Researcher: The target is a DUF2877 domain-containing protein from Budviciaceae.

Target sequence: MQQNRIRFSPLATSQHISLIDGEVKCHSIYSKAINLVLANGQLLTLQHGVQAMSPFGMVLQQDDFCYLADSLLIDQVGTIQQQQIILDDMQIDCAERRLSLKAELTGTINGQNLQQAMIQHNGCCGLYGDLAGLVSSRLNDELLALQQGFVRWLSGESVSWQSFVGKGPGLTPSMDDTLVGMLLTAYSDRRLSHRLKQLSFFSQEEHQRLELLTTIVSVNYLSYAARGIFATPSLRLSRAMVGNSQHKMMMSVSQLLTSGHHSGADTLLGVWLGYLAINDYFSQAA

Starting minibinder: MKRAKDDDITVVKTDDGYRVYPKKNEDEGPLPIYTDEDGDKYVYIKETDVWLYLDELYGYIED

Backbone model:
């Protein structure tokens, strides 16, 4: 039979993608991303661009991405076989270049630089308004409950996040982005490296139910964040937070704020709440 | 519906480093490379307000 498929070789592939044989379906098509859903419900994102790689991403050169975006239809079904994605006459291989998107726990968070950057670059959160105001004021009751829940989780308690998951506007609801941000801060602090290995953010049952609580896109970001794996703009902030460069902190915060309408600000709120929770956790241990 | 303007650049890896070209103004040559206080190199993409650190490039083409 024929081998006349149009072959696409990605420039880079996330190390964290597991291409499970079976059905694949085109879920959504955007100017920089095509989301595919695998048989197990996991996302695989075809993307182009020189930055902003997702934990479940494959980066294509622009001409290849544009061809795929013009040729694919939402709900179109294909097959994954032996690490190859087959959609009609098109075949997408895995890149030889595999990239780790796992956060490194290399220092302690520079809270003053973080707070100053959030005040100066001020974004608008989807549920709670002005980021600069939030990081300069006392937490409202809901945000305090979230921050205190994170302290309890760090202390080893089993905490349910169901009342927070899925809340807010957007394809990644605001509170999901905030939870990702809290996890990012925890996975940046070297003092927590042993502790985090002993903890599970979602119970096994809760993890299985995430699809009932929020969008498929958020489920995937939350699932990776719970394992310390984040998109590259978040990893850039992670490195800046434990460094001494005010410039890098300012730039990392500014860049995150360009993400979505509220997603960047919602993530940064989570980073701040995570910072506060980590401080409380270590203050209690003293 | 978010429009990403940073896809208007071309990144080229050469033997002596990276060159970043704005696609809309490629005749103007590569974007300037800046160095921060830690010695890390980046370019600034004005159209999207994005700082691109050269050691974080994940998608590029060979020249």
């Amino acid at each position: 039979m024929q081998q006349n498929r149009i072959r696409f070789s990605p420039l880079a592939t996330s190390q964290h993608i597991s291409l499970i044989d079976g059905e694949v379906k085109c879920h959504s098509i955007y100017s920089k991303a095509i989301n595919l859903v695998l048989a197990n419900g996991q996302l695989l994102t075809l993307q182009h661009g020189v930055q902003a790689m997702s934990p479940f991403g494959m980066v294509l050169q622009q001409d290849d991405f544009c061809y795929l975006a013009d040729s694919l239809l939402i709900d179109q079904v294909g097959t994954i076989q032996q690490q190859q994605i087959i959609l009609d006459d098109m075949q997408i291989d895995c890149a030889e270049r595999r990239l780790s998107l796992k956060a490194e726990l290399t220092g302690t968070i520079n809270g003053q630089n973080l707070q100053q950057a959030m005040i100066q670059h001020n974004g608008c959160c989807g549920l709670y308004g002005d980021l600069a105001g939030l990081v300069s004021s006392r937490l409202n009751d809901e945000l305090l409950a979230l921050q205190q829940g994170f302290v309890r989780w760090l202390s080893g308690e089993s905490v349910s996040w169901q009342s927070f998951v899925g809340k807010g506007p957007g394809l990644t609801p605001s509170m999901d982005d905030t939870l990702v941000g809290m996890l990012l801060t925890a996975y940046s602090d070297r003092r927590l490296s042993h502790r985090l290995k002993q903890l599970s953010f979602f119970s096994q049952e809760e993890h299985q139910r995430l699809e009932l609580l929020t969008t498929i896109v958020s489920v995937n970001y939350l699932s990776y964040a719970a394992r310390g794996i984040f998109a590259t703009p978040s990893l850039r902030l992670s490195r800046a937070m434990v460094g001494n460069s005010q410039h890098k902190m300012m730039m990392s915060v500014s860049q995150l704020l360009t993400s979505g309408h509220h997603s960047g600000a919602d993530t940064l709120l989570g980073v701040w709440l995570g910072y506060l929770a980590i401080n409380d956790y270590f203050s209690q241990a003293a | 519906m978010k429009r990403a303007k940073d896809d208007d650049i071309t990144v080229v890896k050469t033997d002596d480093g990276y060159r970043v070209y704005p696609k809309k103004n490629e005749d103007e040559g590569p974007l300037p490379i800046y160095t921060d206080e830690d010695g890390d190199k980046y370019v600034y993409i004005k159209e999207t307000d994005v700082w691109l650190y050269l050691d974080e490039l994940y998608g590029y083409i060979e020249d």

Modeller: All structures and binding outcomes here are computed predictions, not experimental measurements.

Researcher: What happens with Y to F at binder position 53, on a strand, plus G to A at helical position 59?

Modeller: The modelled interface improves, giving a new baseline. Y53 lay against target K248 and M251; in a shifted pose, F53 lies against R236, R239 and K248. G59 only grazed the target, whereas A59 touches L99 and hydrogen-bonds through its backbone to R97. Alanine generally steadies helices, but neither swap can be credited alone.

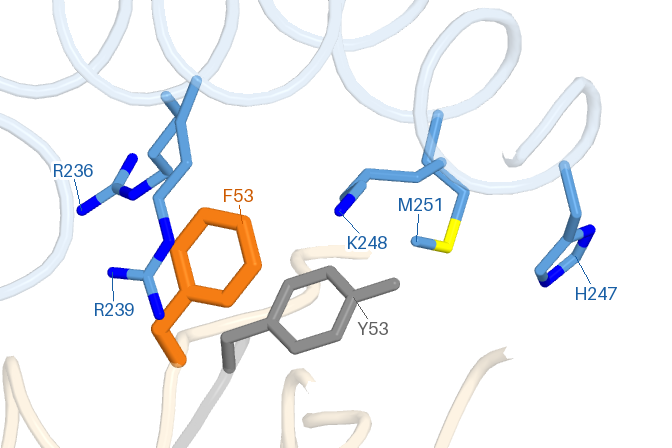
Y to F at 53, with the old side chain gray, the new one orange, and target R236, R239, H247, K248 and M251 blue. Dashes in these pictures mark polar contacts in a single prediction; the discussion ignores those that don't recur across predictions.

Researcher: And E to D at 56, in that helix?

Modeller: Predicted binding is far weaker. E56 rests against target R236 and forms a salt bridge with it; with D56, no reliable pose emerges. The charge is unchanged, so glutamate's extra reach or greater helix preference probably matters.

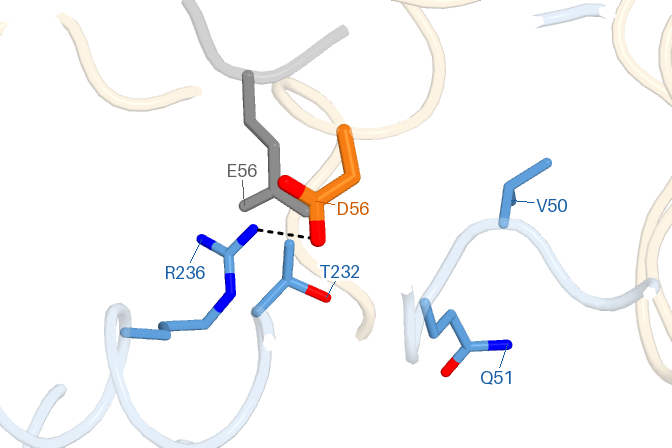
E to D at 56, with target V50, Q51, T232 and R236.

Researcher: What about K to V at loop position 5?

Modeller: That is predicted to be beneficial, and it joins the baseline. Lysine only brushed target L11, while valine settles against target V50, plausibly because their nonpolar surfaces suit each other.

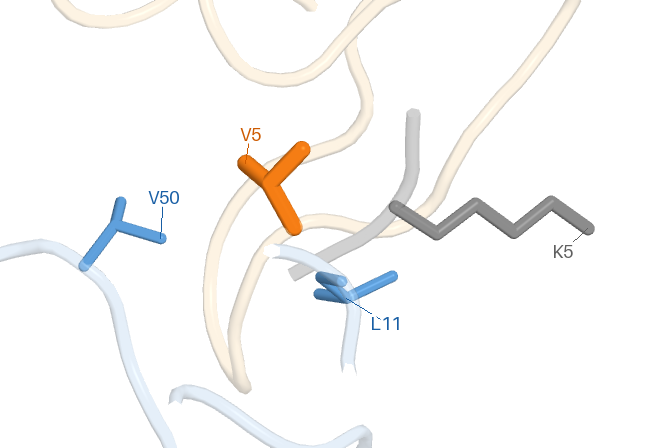
K to V at 5, with target L11 and V50.

Researcher: The binder has its own V50, on a strand. Suppose it goes from V to I?

Modeller: The swap is predicted to be neutral, so valine stays. Both side chains touch target Q51 and Q255, and the extra carbon finds no new partner.

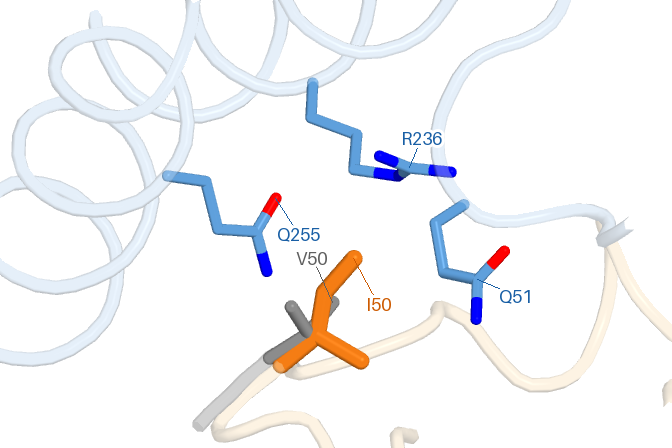
V to I at binder position 50, with target Q51, R236 and Q255.

Researcher: How does D to A at strand position 36 fare?

Modeller: The modelled interface deteriorates sharply. D36 touched target S245 and paired with the positive charge of K248. Alanine still touches K248 but cannot form a salt bridge, and binder D38 also loses its hold on target G243 and N244. The aspartate seems to anchor this region.

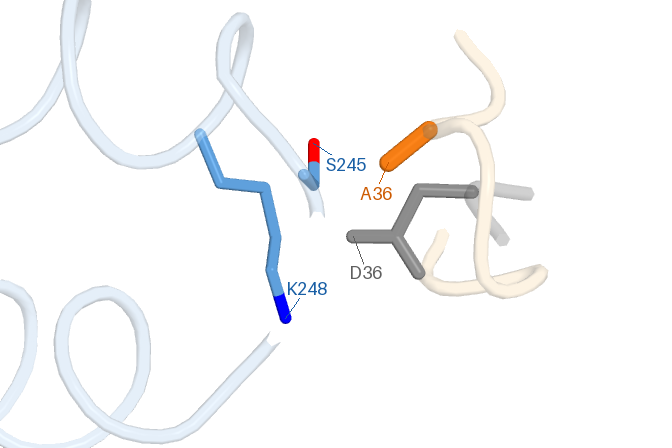
D to A at 36, with target S245 and K248.

Researcher: And L to Y at strand position 52?

Modeller: Predicted binding is about the same, so leucine remains. Tyrosine keeps the contact with target Q51 and adds target V50, but binder T48 and V50 lose contacts, perhaps cancelling the gain.

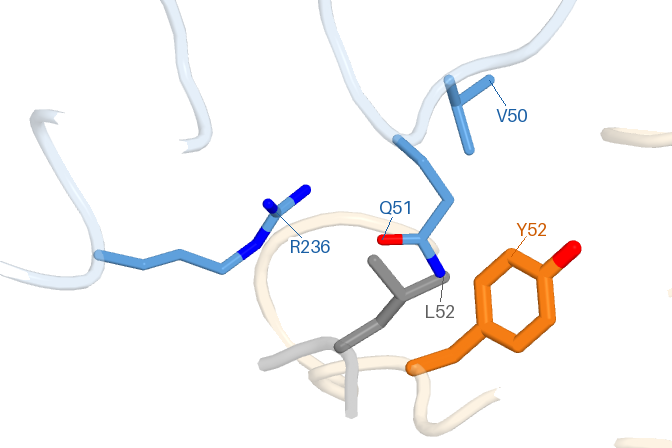
L to Y at 52, with target V50, Q51 and R236.

Researcher: Take D to H at loop position 38 with D to E at helical position 55.

Modeller: The modelled interaction gets much weaker. D38 hydrogen-bonded to target N244 and formed a salt bridge with K248, while D55 paired with R239. This candidate has no dependable pose. Histidine removes a negative charge and glutamate lengthens a side chain; either could be responsible.

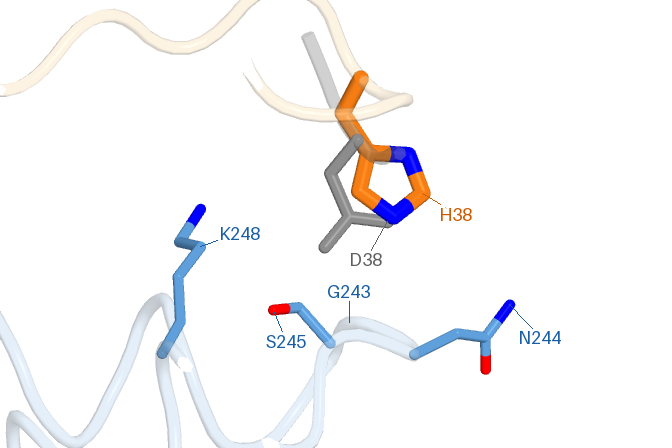
D to H at 38, with target G243, N244, S245 and K248.

Researcher: What does Y to R at strand position 42 do?

Modeller: It leaves predicted binding essentially unchanged and is not kept. Tyrosine lay against target M251; arginine instead hydrogen-bonds to H247 and touches K248, apparently an even trade.

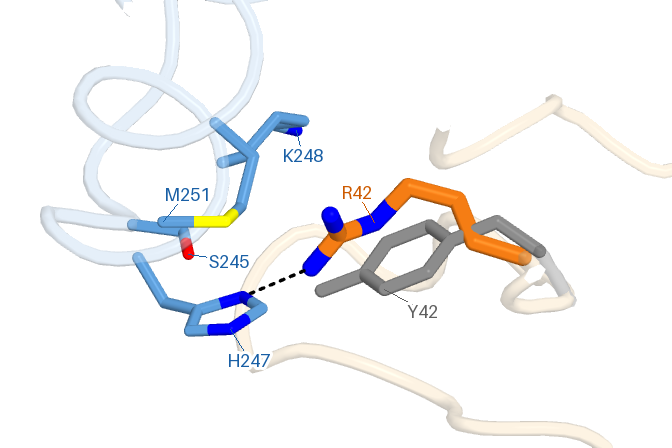
Y to R at 42, with target S245, H247, K248 and M251.

Researcher: And Y to M at 60, in the helix?

Modeller: Predicted binding is weaker. The tyrosine ring covers target A12, V50, V59 and L99. Methionine loses V59, despite making a backbone hydrogen bond to R97. A broad ring probably fills this nonpolar patch better than a slim, flexible chain.

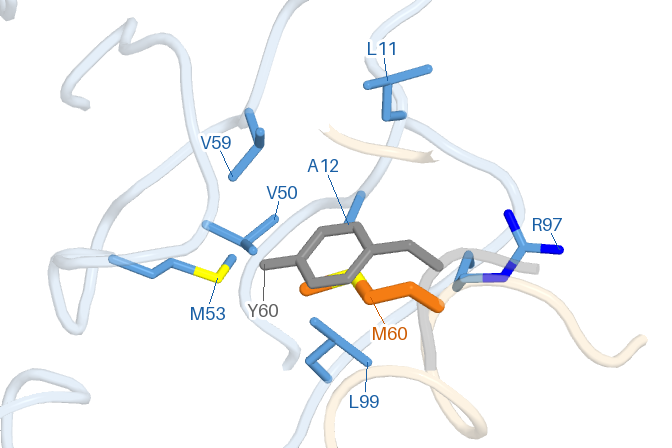
Y to M at 60, with target L11, A12, V50, M53, V59, R97 and L99.

Researcher: What about W to F at 51 and F to D at 53, on the same strand?

Modeller: Together they are predicted to be deleterious. F51 touches target M251 as tryptophan did, but D53 keeps no lasting contact where phenylalanine met R236, R239 and K248. Those positive residues may favor a ring against their carbon stems here, though the smaller ring at 51 could contribute too.

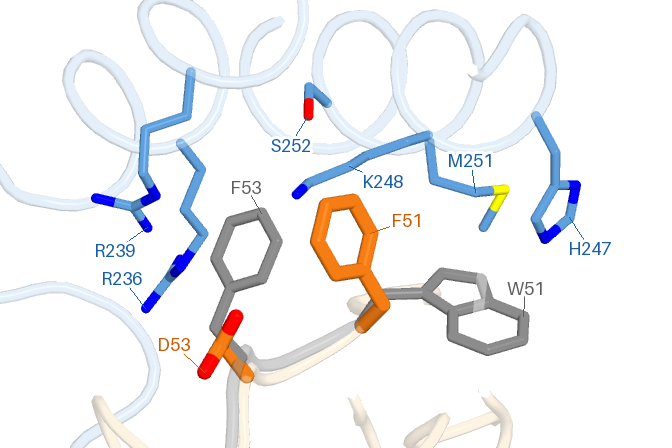
W to F at 51 and F to D at 53, with target R236, R239, H247, K248, M251 and S252.

Researcher: How about E to Q at loop position 62?

Modeller: The modelled interaction holds steady, and glutamate stays. E62 only skimmed target R97. Q62 hydrogen-bonds to it through the binder's backbone, which requires no particular side chain.

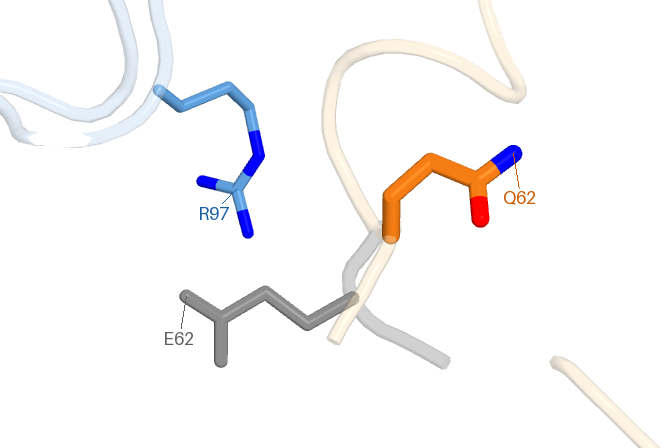
E to Q at 62, with target R97.

Researcher: What if position 5 goes from V to L?

Modeller: The modelled interaction gets stronger, and leucine enters the baseline. Like valine, it rests on target V50, while binder D8 gains a hydrogen bond to target Q51. The longer nonpolar side chain may seat this loop better.

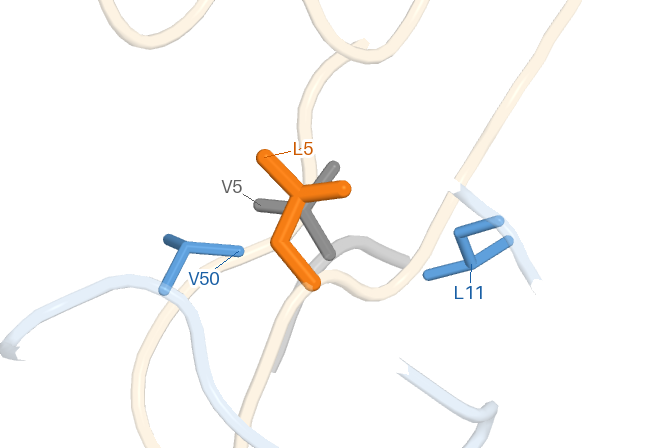
V to L at 5, with target L11 and V50.

Researcher: And L to Y at 5, with Y to V at strand position 34?

Modeller: The modelled interface deteriorates. Y5 leaves target V50 and only grazes L11 and Q61, while V34 lacks the old tyrosine's contact with H247. One side chain may be too bulky and the other too short, but their effects cannot be separated.

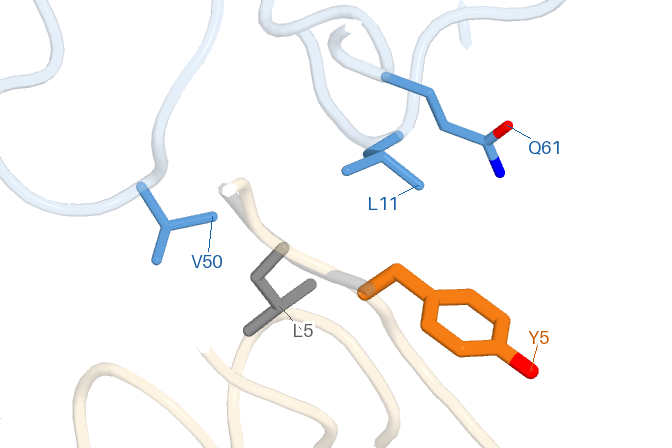
L to Y at 5, with target L11, V50 and Q61.

Researcher: What comes of E to D at loop position 37?

Modeller: This is predicted to be neutral, and the baseline stands. Glutamate touched target N244 and S245, whereas aspartate has no persistent partner, suggesting that those contacts add little.

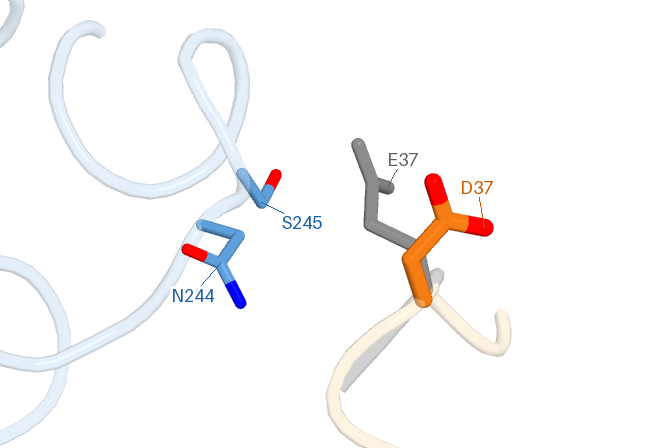
E to D at 37, with target N244 and S245.

Researcher: Consider E to L at 37 alongside V to L at binder position 50.

Modeller: Predicted binding is weaker. L37 gives up target S245 and scarcely reaches N244, while L50 touches Q51 as well as Q255. Elsewhere, binder L5 loses target V50, and binder D6 loses its hydrogen bond to Q51. That loosened loop may explain the result, though which swap causes it is unclear.

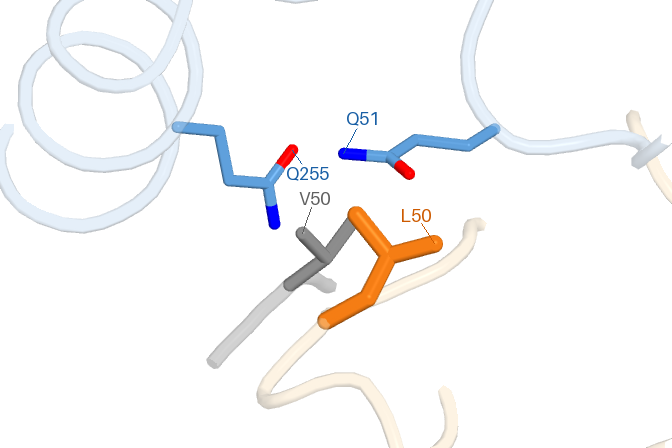
V to L at binder position 50, with target Q51 and Q255.

Researcher: And D to N at 36?

Modeller: The swap is predicted to be strongly deleterious. The aspartate met target S245 and K248, but with asparagine no credible pose is found. Asparagine is similar in size yet uncharged, so this and the alanine result point to the salt bridge with K248.

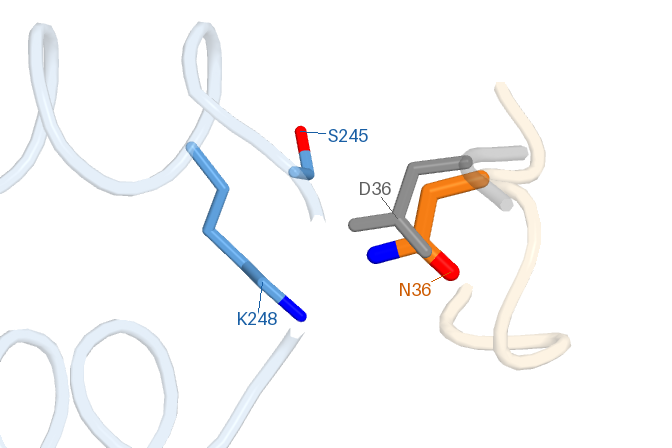
D to N at 36, laid onto the earlier design's pose, with target S245 and K248.

Researcher: What about L to K at 5 with D to P at 55?

Modeller: The modelled interaction gets far weaker. L5 rested on target V50 and D55 paired with R239, but this candidate cannot be placed with confidence. Earlier designs held a pose with K5, so I suspect the proline, which removes a charge and can distort a helix, though it is never tried alone.

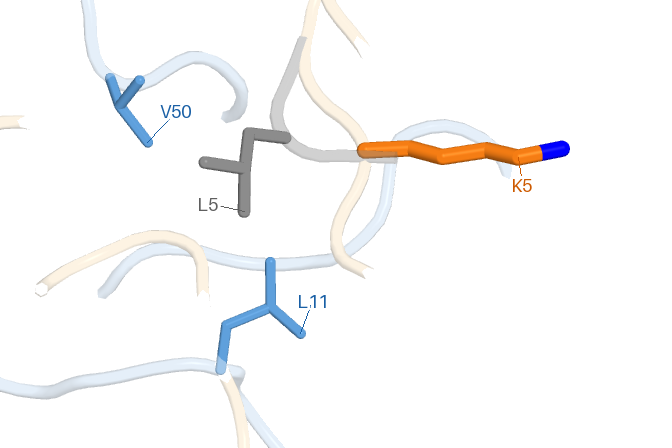
L to K at 5, laid onto the earlier design's pose, with target L11 and V50.

Researcher: Which design is best overall?

Modeller: The one carrying L5, F53 and A59. Its predicted binding is far stronger than the starting design's, and its interface is modelled with confidence.

Final sequence: MKRALDDDITVVKTDDGYRVYPKKNEDEGPLPIYTDEDGDKYVYIKETDVWLFLDELYAYIED

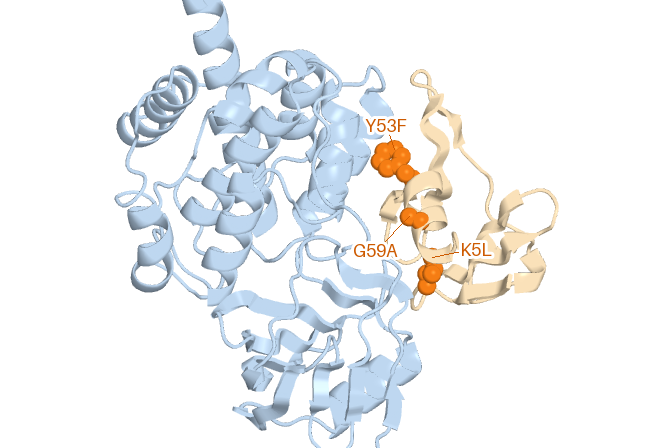
The final complex, with the target pale blue, the binder pale orange and side chains that differ from the start as orange spheres.

Researcher: What does this target want from a binder?

Modeller: The predictions favor acidic side chains facing its positive residues, especially aspartate at binder position 36 for target K248 and glutamate at 56 for R236. Binder D38, D40 and D55 extend that network through K248 and R239, though none is tested alone.

They also favor nonpolar contact: leucine at binder position 5 against target V50, and tyrosine at 60 over A12, V50, V59 and L99. Binder F53 and A59 are supported as a pair. Positions 37, 42, 50, 52 and 62 each tolerate a swap without predicted gain.

The predictions argue against neutralizing D36, shortening E56 or replacing the Y60 ring with methionine. With less certainty, since they come in paired swaps, they also disfavor tyrosine at 5, histidine at 38, aspartate at 53 and proline at 55.